User: The target is a GFA family protein from Sphingomonadaceae.

Target sequence: MGDVIRGGCRCNQLRYESTGAPILSAICHCHGCQRRTGNATGVMFLPAGETRITGDFGSYLDPETTTPIRMLFCTHCGSSVAASAGSYPDVRIVLAASLDDPARFAPRFHMWVSAKAPWVGIDDDLPQFDGHPDWEALGGPPDLGRVSPPSA

Starting minibinder: SLREEIKRLKKEIKEKLEEMKKGEPTEEKIEEVERLLDRFHELARELGKNPEKRTWYIYFMFSFVPMKKELKKLRKKLERMEAQ

Here is the predicted structure of the unmutated complex.
């Protein structure tokens, strides 16, 4: 049994709701995330089939990324709130800053730290990867902890 | 187990990609790796159908995307070689 994940844009006209638990949460420092959102980006992976989006939104397909990213943004206020990745069709990515409750975002690692902006500091103890995480480098099959509440 | 099979495929794919990078790609080698990548993707998605294994699906996909891109580069190299 998991809690519903909710979030939306600055003006609240674009909303999302997920009955699925978060699959994984991380902070991405890649140049694509920086350009698309303006900063290192907290990303929460949700199951796409259990995530619904309502409201007027536009999308932008970013062809410059190694995993094509389609950003979803509010057509009224411009906020980017979610994304899909072409290589990950079964997940919906939501931006942590768009969550109604930021405490629901529990990142497990930083990725693409090799591209981190010089003004961004990292002061947590989370693992840092120069690119995509390599779970072998985490000491074997990762039991990185569930990004969702444990089942009762 | 499905996870162990996916791990074995990853190792095999990476080894064959390295062999082609050091040598010359051939149509046969590229097609072999394409089949291995397709199987890898299929098994990773099958693993992700179990809600408790979805994290593993994402971790395996972090490997799939770079390997797929590397193969595309090798295919382009072969096409240039054959067009001359």
């Amino acid at each position: 049994m998991g809690d519903v994940i909710r979030g939306g844009c600055r003006c609240n006209q674009l909303r999302y709701e997920s009955t699925g638990a978060p699959i994984l949460s991380a902070i991405c420092h890649c140049h694509g995330c920086q350009r698309r959102t303006g900063n290192a980006t907290g990303v929460m992976f949700l199951p796409a089939g259990e995530t619904r989006i309502t409201g007027d939104f536009g999308s932008y397909l970013d062809p410059e990324t190694t995993t094509p990213i389609r950003m979803l943004f509010c057509t009224h206020c411009g906020s980017s709130v979610a994304a899909s990745a072409g290589s990950y069709p079964d997940v919906r990515i939501v931006l942590a800053a768009s969550l109604d409750d930021p405490a629901r975002f529990a990142p497990r690692f930083h990725m693409w730290v090799s591209a981190k902006a010089p003004w961004v500091g990292i002061d947590d103890d989370l693992p840092q990867f120069d690119g995509h995480p390599d779970w072998e480098a985490l000491g074997g099959p990762p039991d990185l902890g569930r990004v969702s509440p444990p089942s009762a | 187990s499905l996870r162990e099979e996916i791990k074995r495929l990853k190792k095999e794919i990476k080894e064959k990609l390295e062999e082609m990078k050091k040598g010359e790609p051939t149509e046969e080698k590229i097609e072999e790796v394409e089949r291995l990548l397709d199987r890898f993707h299929e098994l990773a998605r099958e693993l992700g159908k179990n809600p408790e294994k979805r994290t593993w699906y994402i971790y395996f996909m972090f490997s799939f995307v770079p390997m797929k891109k590397e193969l595309k580069k090798l295919r382009k190299k072969l096409e240039r070689m054959e067009a001359q």

Expert: The structures and outcomes here all come from computational prediction, with nothing measured in an assay.

User: The binder's Tyr59, in helix 3, packs against the target's Leu24, Trp135 and Pro142. Is Tyr59→Glu predicted to be favourable for binding?

Expert: No, unfavourable, so the starting design remains the parent for the next swap. The variant has no reliable modelled pose. A charged carboxylate is probably a poor fit among these nonpolar side chains.

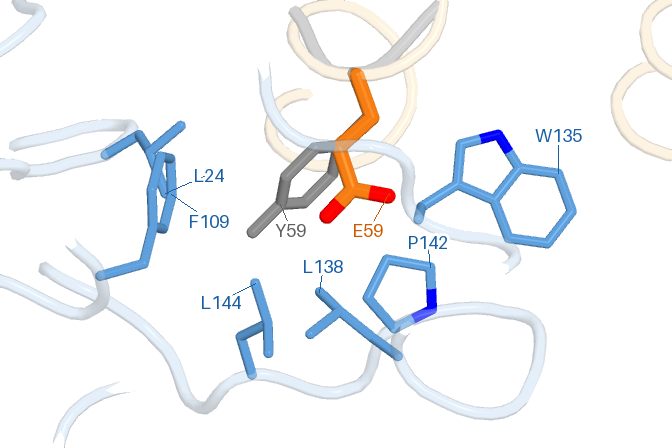
Tyr59→Glu is laid onto the parent's pose near the target's Leu24, Trp135 and Pro142, with the old side chain gray, the new one orange and target residues blue. The close-ups each come from a single predicted structure, whose polar contacts are dashed; only those that persist from model to model count as bonds in the text.

User: The binder's Phe62 rests on the target's Leu24, Tyr88, His132 and Pro133. Is the Phe62→Ile variant predicted to bind less well than the parent?

Expert: Yes, weaker binding is predicted, and the parent stays. The variant cannot be placed with confidence. Isoleucine is also hydrophobic, so this site may need the reach and flat face of a ring.

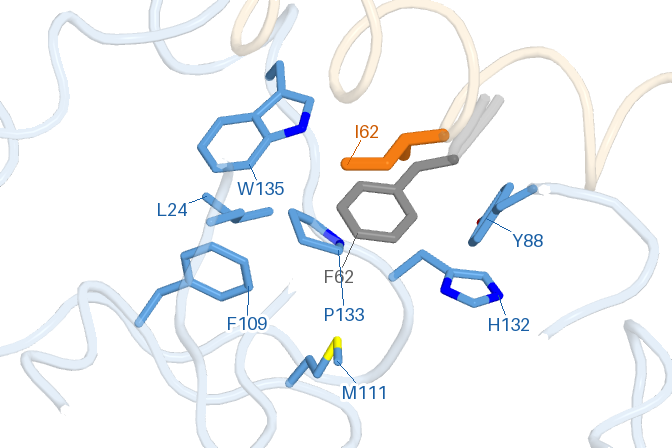
Phe62→Ile is shown with the target's Leu24, Tyr88, His132 and Pro133.

User: The binder's Trp56 lies against the target's Pro141 and Pro142. True or false: Trp56→Tyr changes predicted binding very little.

Expert: True, and the swap is not kept. Tyrosine touches Pro141 and Leu144, while the binder's Lys68 picks up the target's Thr66. The large indole appears to offer nothing special here.

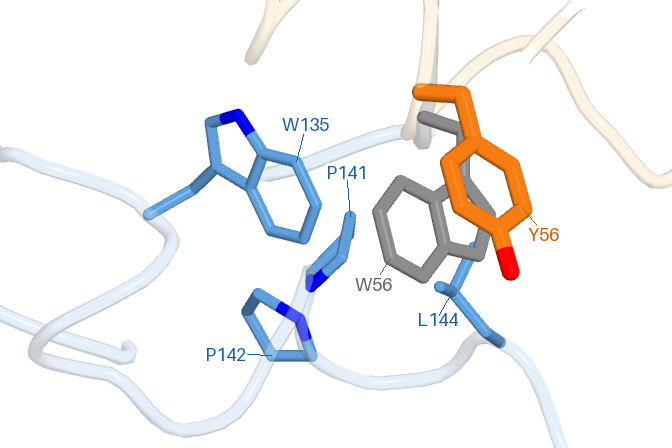
Trp56→Tyr is shown with the target's Pro141, Pro142 and Leu144.

User: Starting again from that tryptophan on the target's prolines, is Trp56→Glu expected to keep, gain or lose binding?

Expert: It is expected to gain, and it becomes the parent. Glu56 has no steady contact with the target, but the binder's Arg45 now packs on the target's Pro89, and its Pro66 on the target's His132. Losing the ring may let the binder settle differently, though the contacts do not establish why this helps.

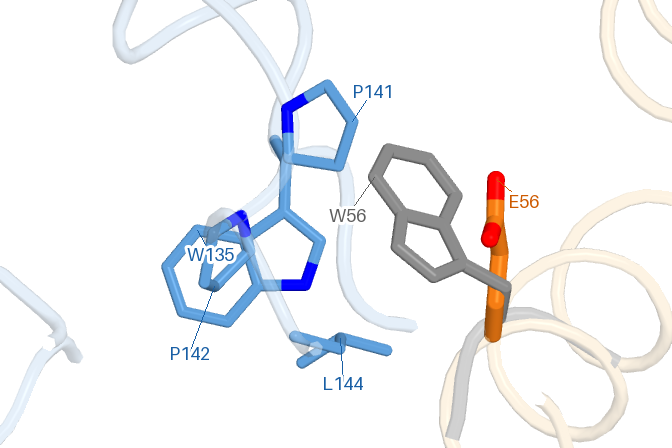
Trp56→Glu is shown with the target's Trp135, Pro141 and Pro142.

User: In this parent, the binder's Lys68 touches the target's Thr66. Do the predictions make Lys68→Gln a favourable change?

Expert: It is neutral, so lysine stays. Glutamine only grazes the target's Ser87. Elsewhere, the binder's Lys10 gains packing on Glu136 and its Lys14 a salt bridge to Asp134, while its Tyr59 loses Phe109. The charge at position 68 seems dispensable.

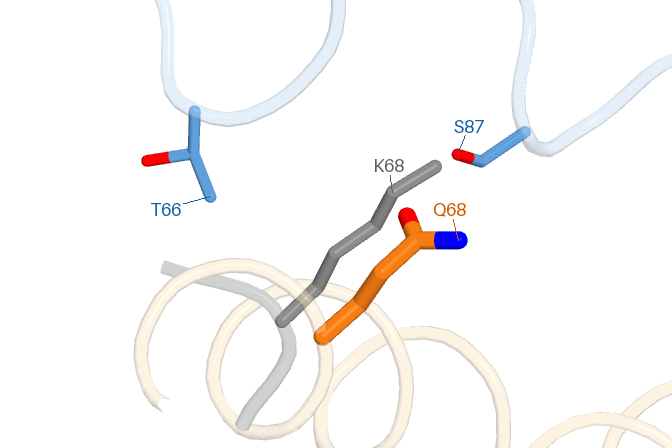
Lys68→Gln is shown with the target's Thr66 and Ser87.

User: Lys10, in the binder's helix 1, forms a salt bridge with the target's Glu136. Is weaker binding predicted for Lys10→Arg?

Expert: No, comparable binding is expected, and the parent is unchanged. Arginine keeps the bridge, so either positive side chain seems to serve. The binder's Ile58 and Val65 gain contact with the target's Tyr88, and its Tyr59 trades Phe109 for Pro141, with little net effect.

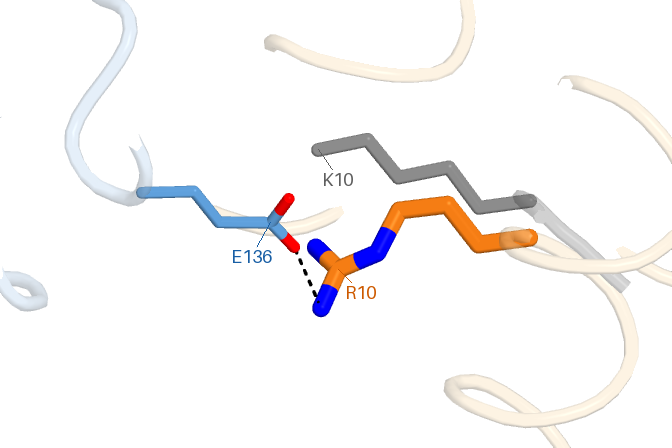
Lys10→Arg is shown with the target's Glu136.

User: The binder's Arg54 packs against the target's Ile23 and Pro47 and forms a salt bridge with Glu50. True or false: Arg54→His makes little difference to modelled binding.

Expert: False; modelled binding deteriorates sharply, and arginine stays. No dependable pose emerges. Histidine is shorter and mostly uncharged, so it probably cannot both cover the nonpolar residues and pair with Glu50.

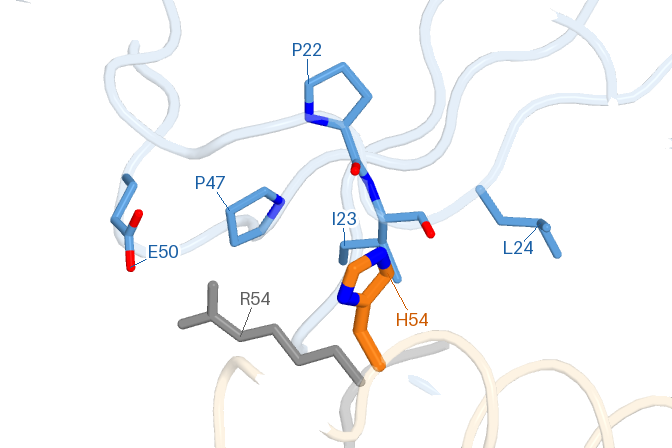
Arg54→His is laid onto the parent's pose beside the target's Ile23, Pro47 and Glu50.

User: With the same arginine spanning the target's Ile23, Pro47 and Glu50, is Arg54→Tyr expected to keep, gain or lose binding?

Expert: It is predicted to lose a great deal, so it is dropped. Again the binder's placement is uncertain. Tyrosine offers ample packing surface but no positive charge, which suggests that bulk cannot replace a flexible, charged side chain here.

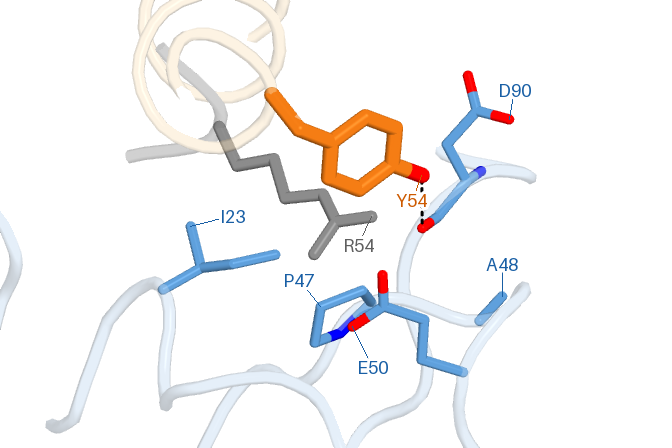
Arg54→Tyr is shown with the target's Ile23, Pro47 and Glu50.

User: Pro66, in the binder's helix 3, sits against the target's His132. Is Pro66→Asp computed to favour binding?

Expert: Yes, strongly, and the new parent carries Trp56→Glu/Pro66→Asp. Aspartate still packs on His132 and adds a hydrogen bond to it. The binder's Phe64 also gains the target's Ser87, while its Phe62 loses Phe109. The new bond is a plausible cause, but removing a proline may also ease the helix, and this step cannot separate the two.

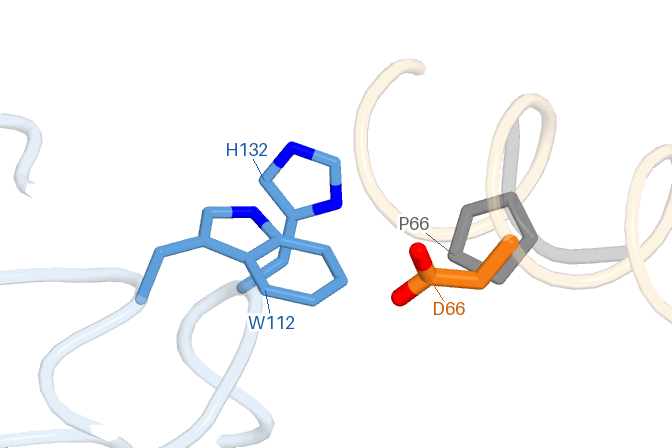
Pro66→Asp is shown with the target's Trp112 and His132.

User: The binder's Tyr59 now contacts the target's Leu24, Phe109, Pro133 and Trp135. Would the Tyr59→Ile variant be predicted to bind less well?

Expert: No, similar binding is predicted, and tyrosine is retained. Isoleucine keeps only Trp135, while the binder's Thr55 gains the target's Leu144. Since glutamate fared worse here, albeit in an earlier parent, nonpolar character seems to matter more than the ring.

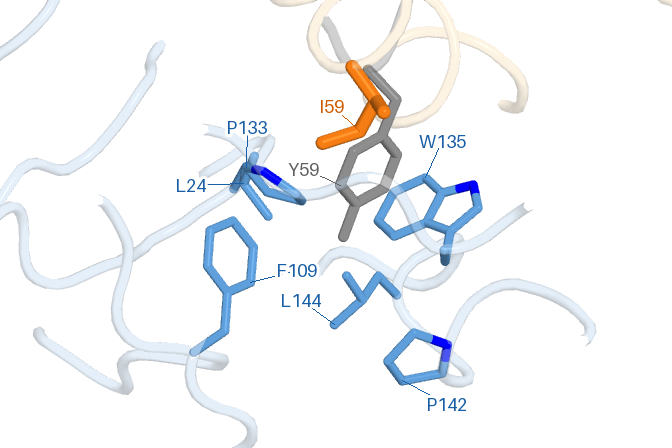
Tyr59→Ile is shown with the target's Leu24, Phe109, Pro133 and Trp135.

User: The binder's Thr55 makes a hydrogen bond to the backbone of the target's Ile23. True or false: Thr55→Glu leaves predicted binding about where it is.

Expert: False; predicted binding improves, and the swap joins the parent. Glutamate gives up that bond but packs on the target's Leu24 and forms a salt bridge with Arg108. Its length probably lets it lie across the leucine while its tip reaches the positive charge.

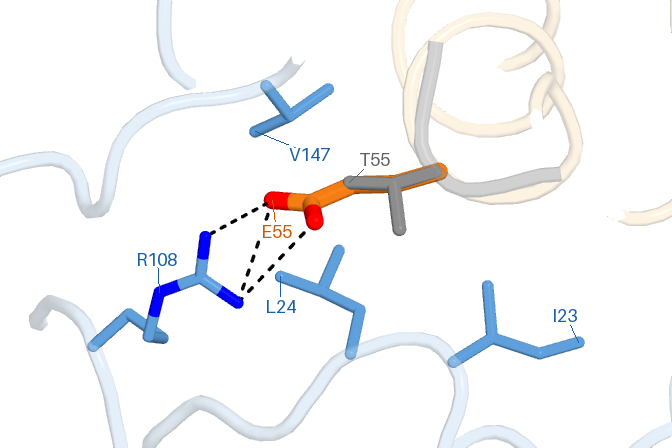
Thr55→Glu is shown with the target's Ile23, Leu24 and Arg108.

User: With the binder's Glu55 on the target's Leu24 and Arg108, is Glu55→Gly expected to keep, gain or lose binding?

Expert: A loss is expected, so glutamate stays. Glycine only brushes the target's Ile23 and Leu144, and the binder's Tyr57 shifts its packing from Asp90 to Val91. The missing salt bridge and leucine contact are the likely cost, and glycine may also loosen the helix.

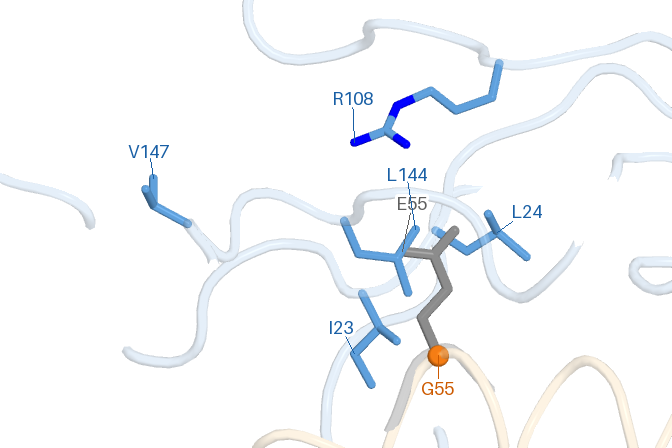
Glu55→Gly is shown with the target's Ile23, Leu24 and Arg108.

User: The binder's Arg54 still lies on the target's Ile23 and Pro47, paired with Glu50. Is Arg54→Gly favourable in the predictions?

Expert: No, it is highly unfavourable, and the parent stands. The variant has no convincing pose. Two rings and now the absence of a side chain all fare much worse, so crowding alone is an unlikely explanation. Arginine's combination of reach, packing and charge probably anchors this spot.

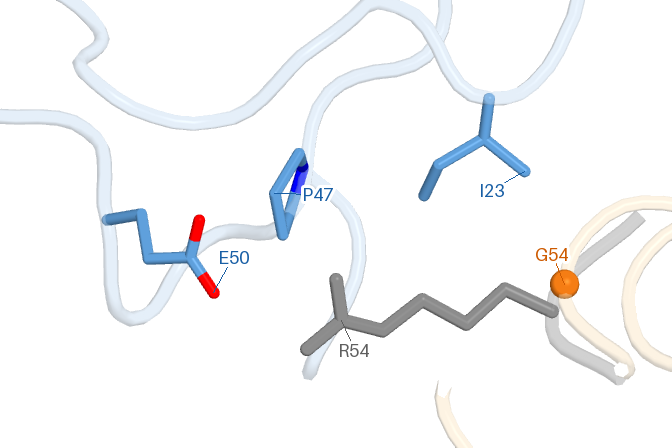
Arg54→Gly is laid onto the parent's pose beside the target's Ile23, Pro47 and Glu50.

User: The binder's Glu56 now touches the target's Leu144 and sits near the like-charged Asp143. Would weaker binding be predicted with Glu56→Ile?

Expert: No, much the same binding is predicted, and the swap is set aside. Isoleucine makes no lasting target contact, while the binder's Lys10 gains a salt bridge to the target's Asp134. This hints that the earlier gain at position 56 owes more to shedding an aromatic ring than to adding a charge.

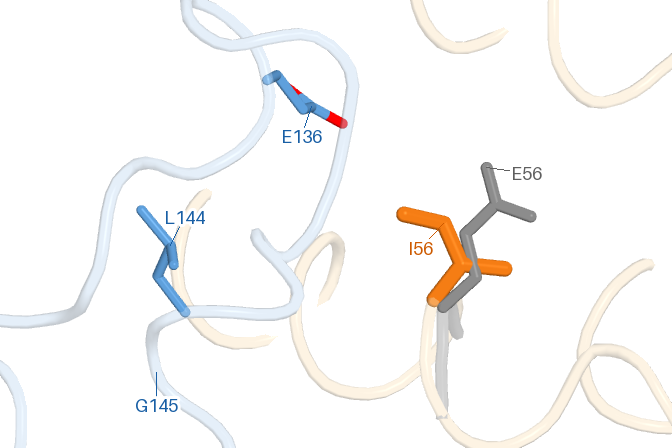
Glu56→Ile is shown with the target's Glu136, Leu144 and Gly145.

User: Arg3, in the binder's helix 1, forms a salt bridge with the target's Asp143. True or false: Arg3→Asn has little effect on computed binding.

Expert: True, and the parent keeps arginine. Asparagine loses the bridge and finds no steady partner. That ion pair seems to contribute little, perhaps because water competes for both charges.

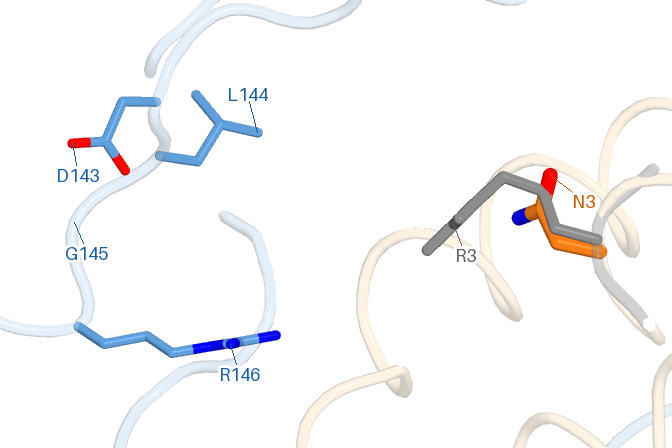
Arg3→Asn is shown with the target's Asp143, Leu144 and Arg146.

User: Leu74, in the binder's helix 3, has no steady contact with the target. Is Leu74→Ala predicted to keep, gain or lose binding?

Expert: It is predicted to keep it, leaving the parent as it is. Alanine makes no steady contact either and suits a helix well, so the interface is probably undisturbed.

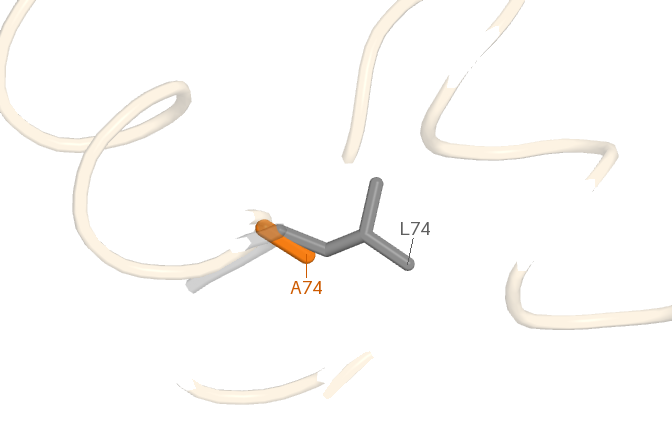
Leu74→Ala is shown with no target residue close enough to be drawn.

User: Which design comes out best, and what does this target want from a binder?

Expert: The best carries Thr55→Glu/Trp56→Glu/Pro66→Asp. Its modelled interface is confident, and it is predicted to bind far better than the start.

Final sequence: SLREEIKRLKKEIKEKLEEMKKGEPTEEKIEEVERLLDRFHELARELGKNPEKREEYIYFMFSFVDMKKELKKLRKKLERMEAQ

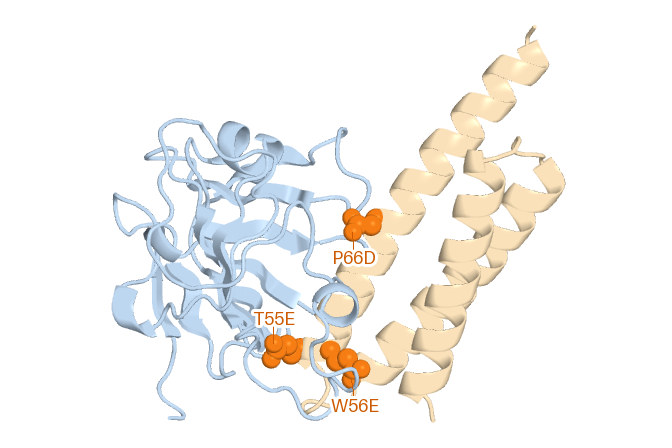
The whole final complex shows the target in pale blue and the binder in pale orange, with side chains that differ from the start as orange spheres.

The predictions favour an interface carried by the binder's helix 3, with a nonpolar core around the target's Leu24. There they prefer phenylalanine to isoleucine at binder position 62, and accept tyrosine or isoleucine at 59, against the target's Trp135. The binder's Tyr57, Ile58 and Met61 also pack against the target, though no step tests them.

Around that core, they favour well-matched polar side chains: arginine at 54 for the target's Ile23, Pro47 and Glu50, glutamate at 55 for Leu24 and Arg108, and aspartate at 66 for His132. Position 56 appears to do better without an aromatic ring, while 3, 10, 68 and 74 tolerate the swaps tried. The predictions argue against replacing Arg54, putting glycine at 55, placing a negative charge at 59, shrinking Phe62 or keeping proline at 66.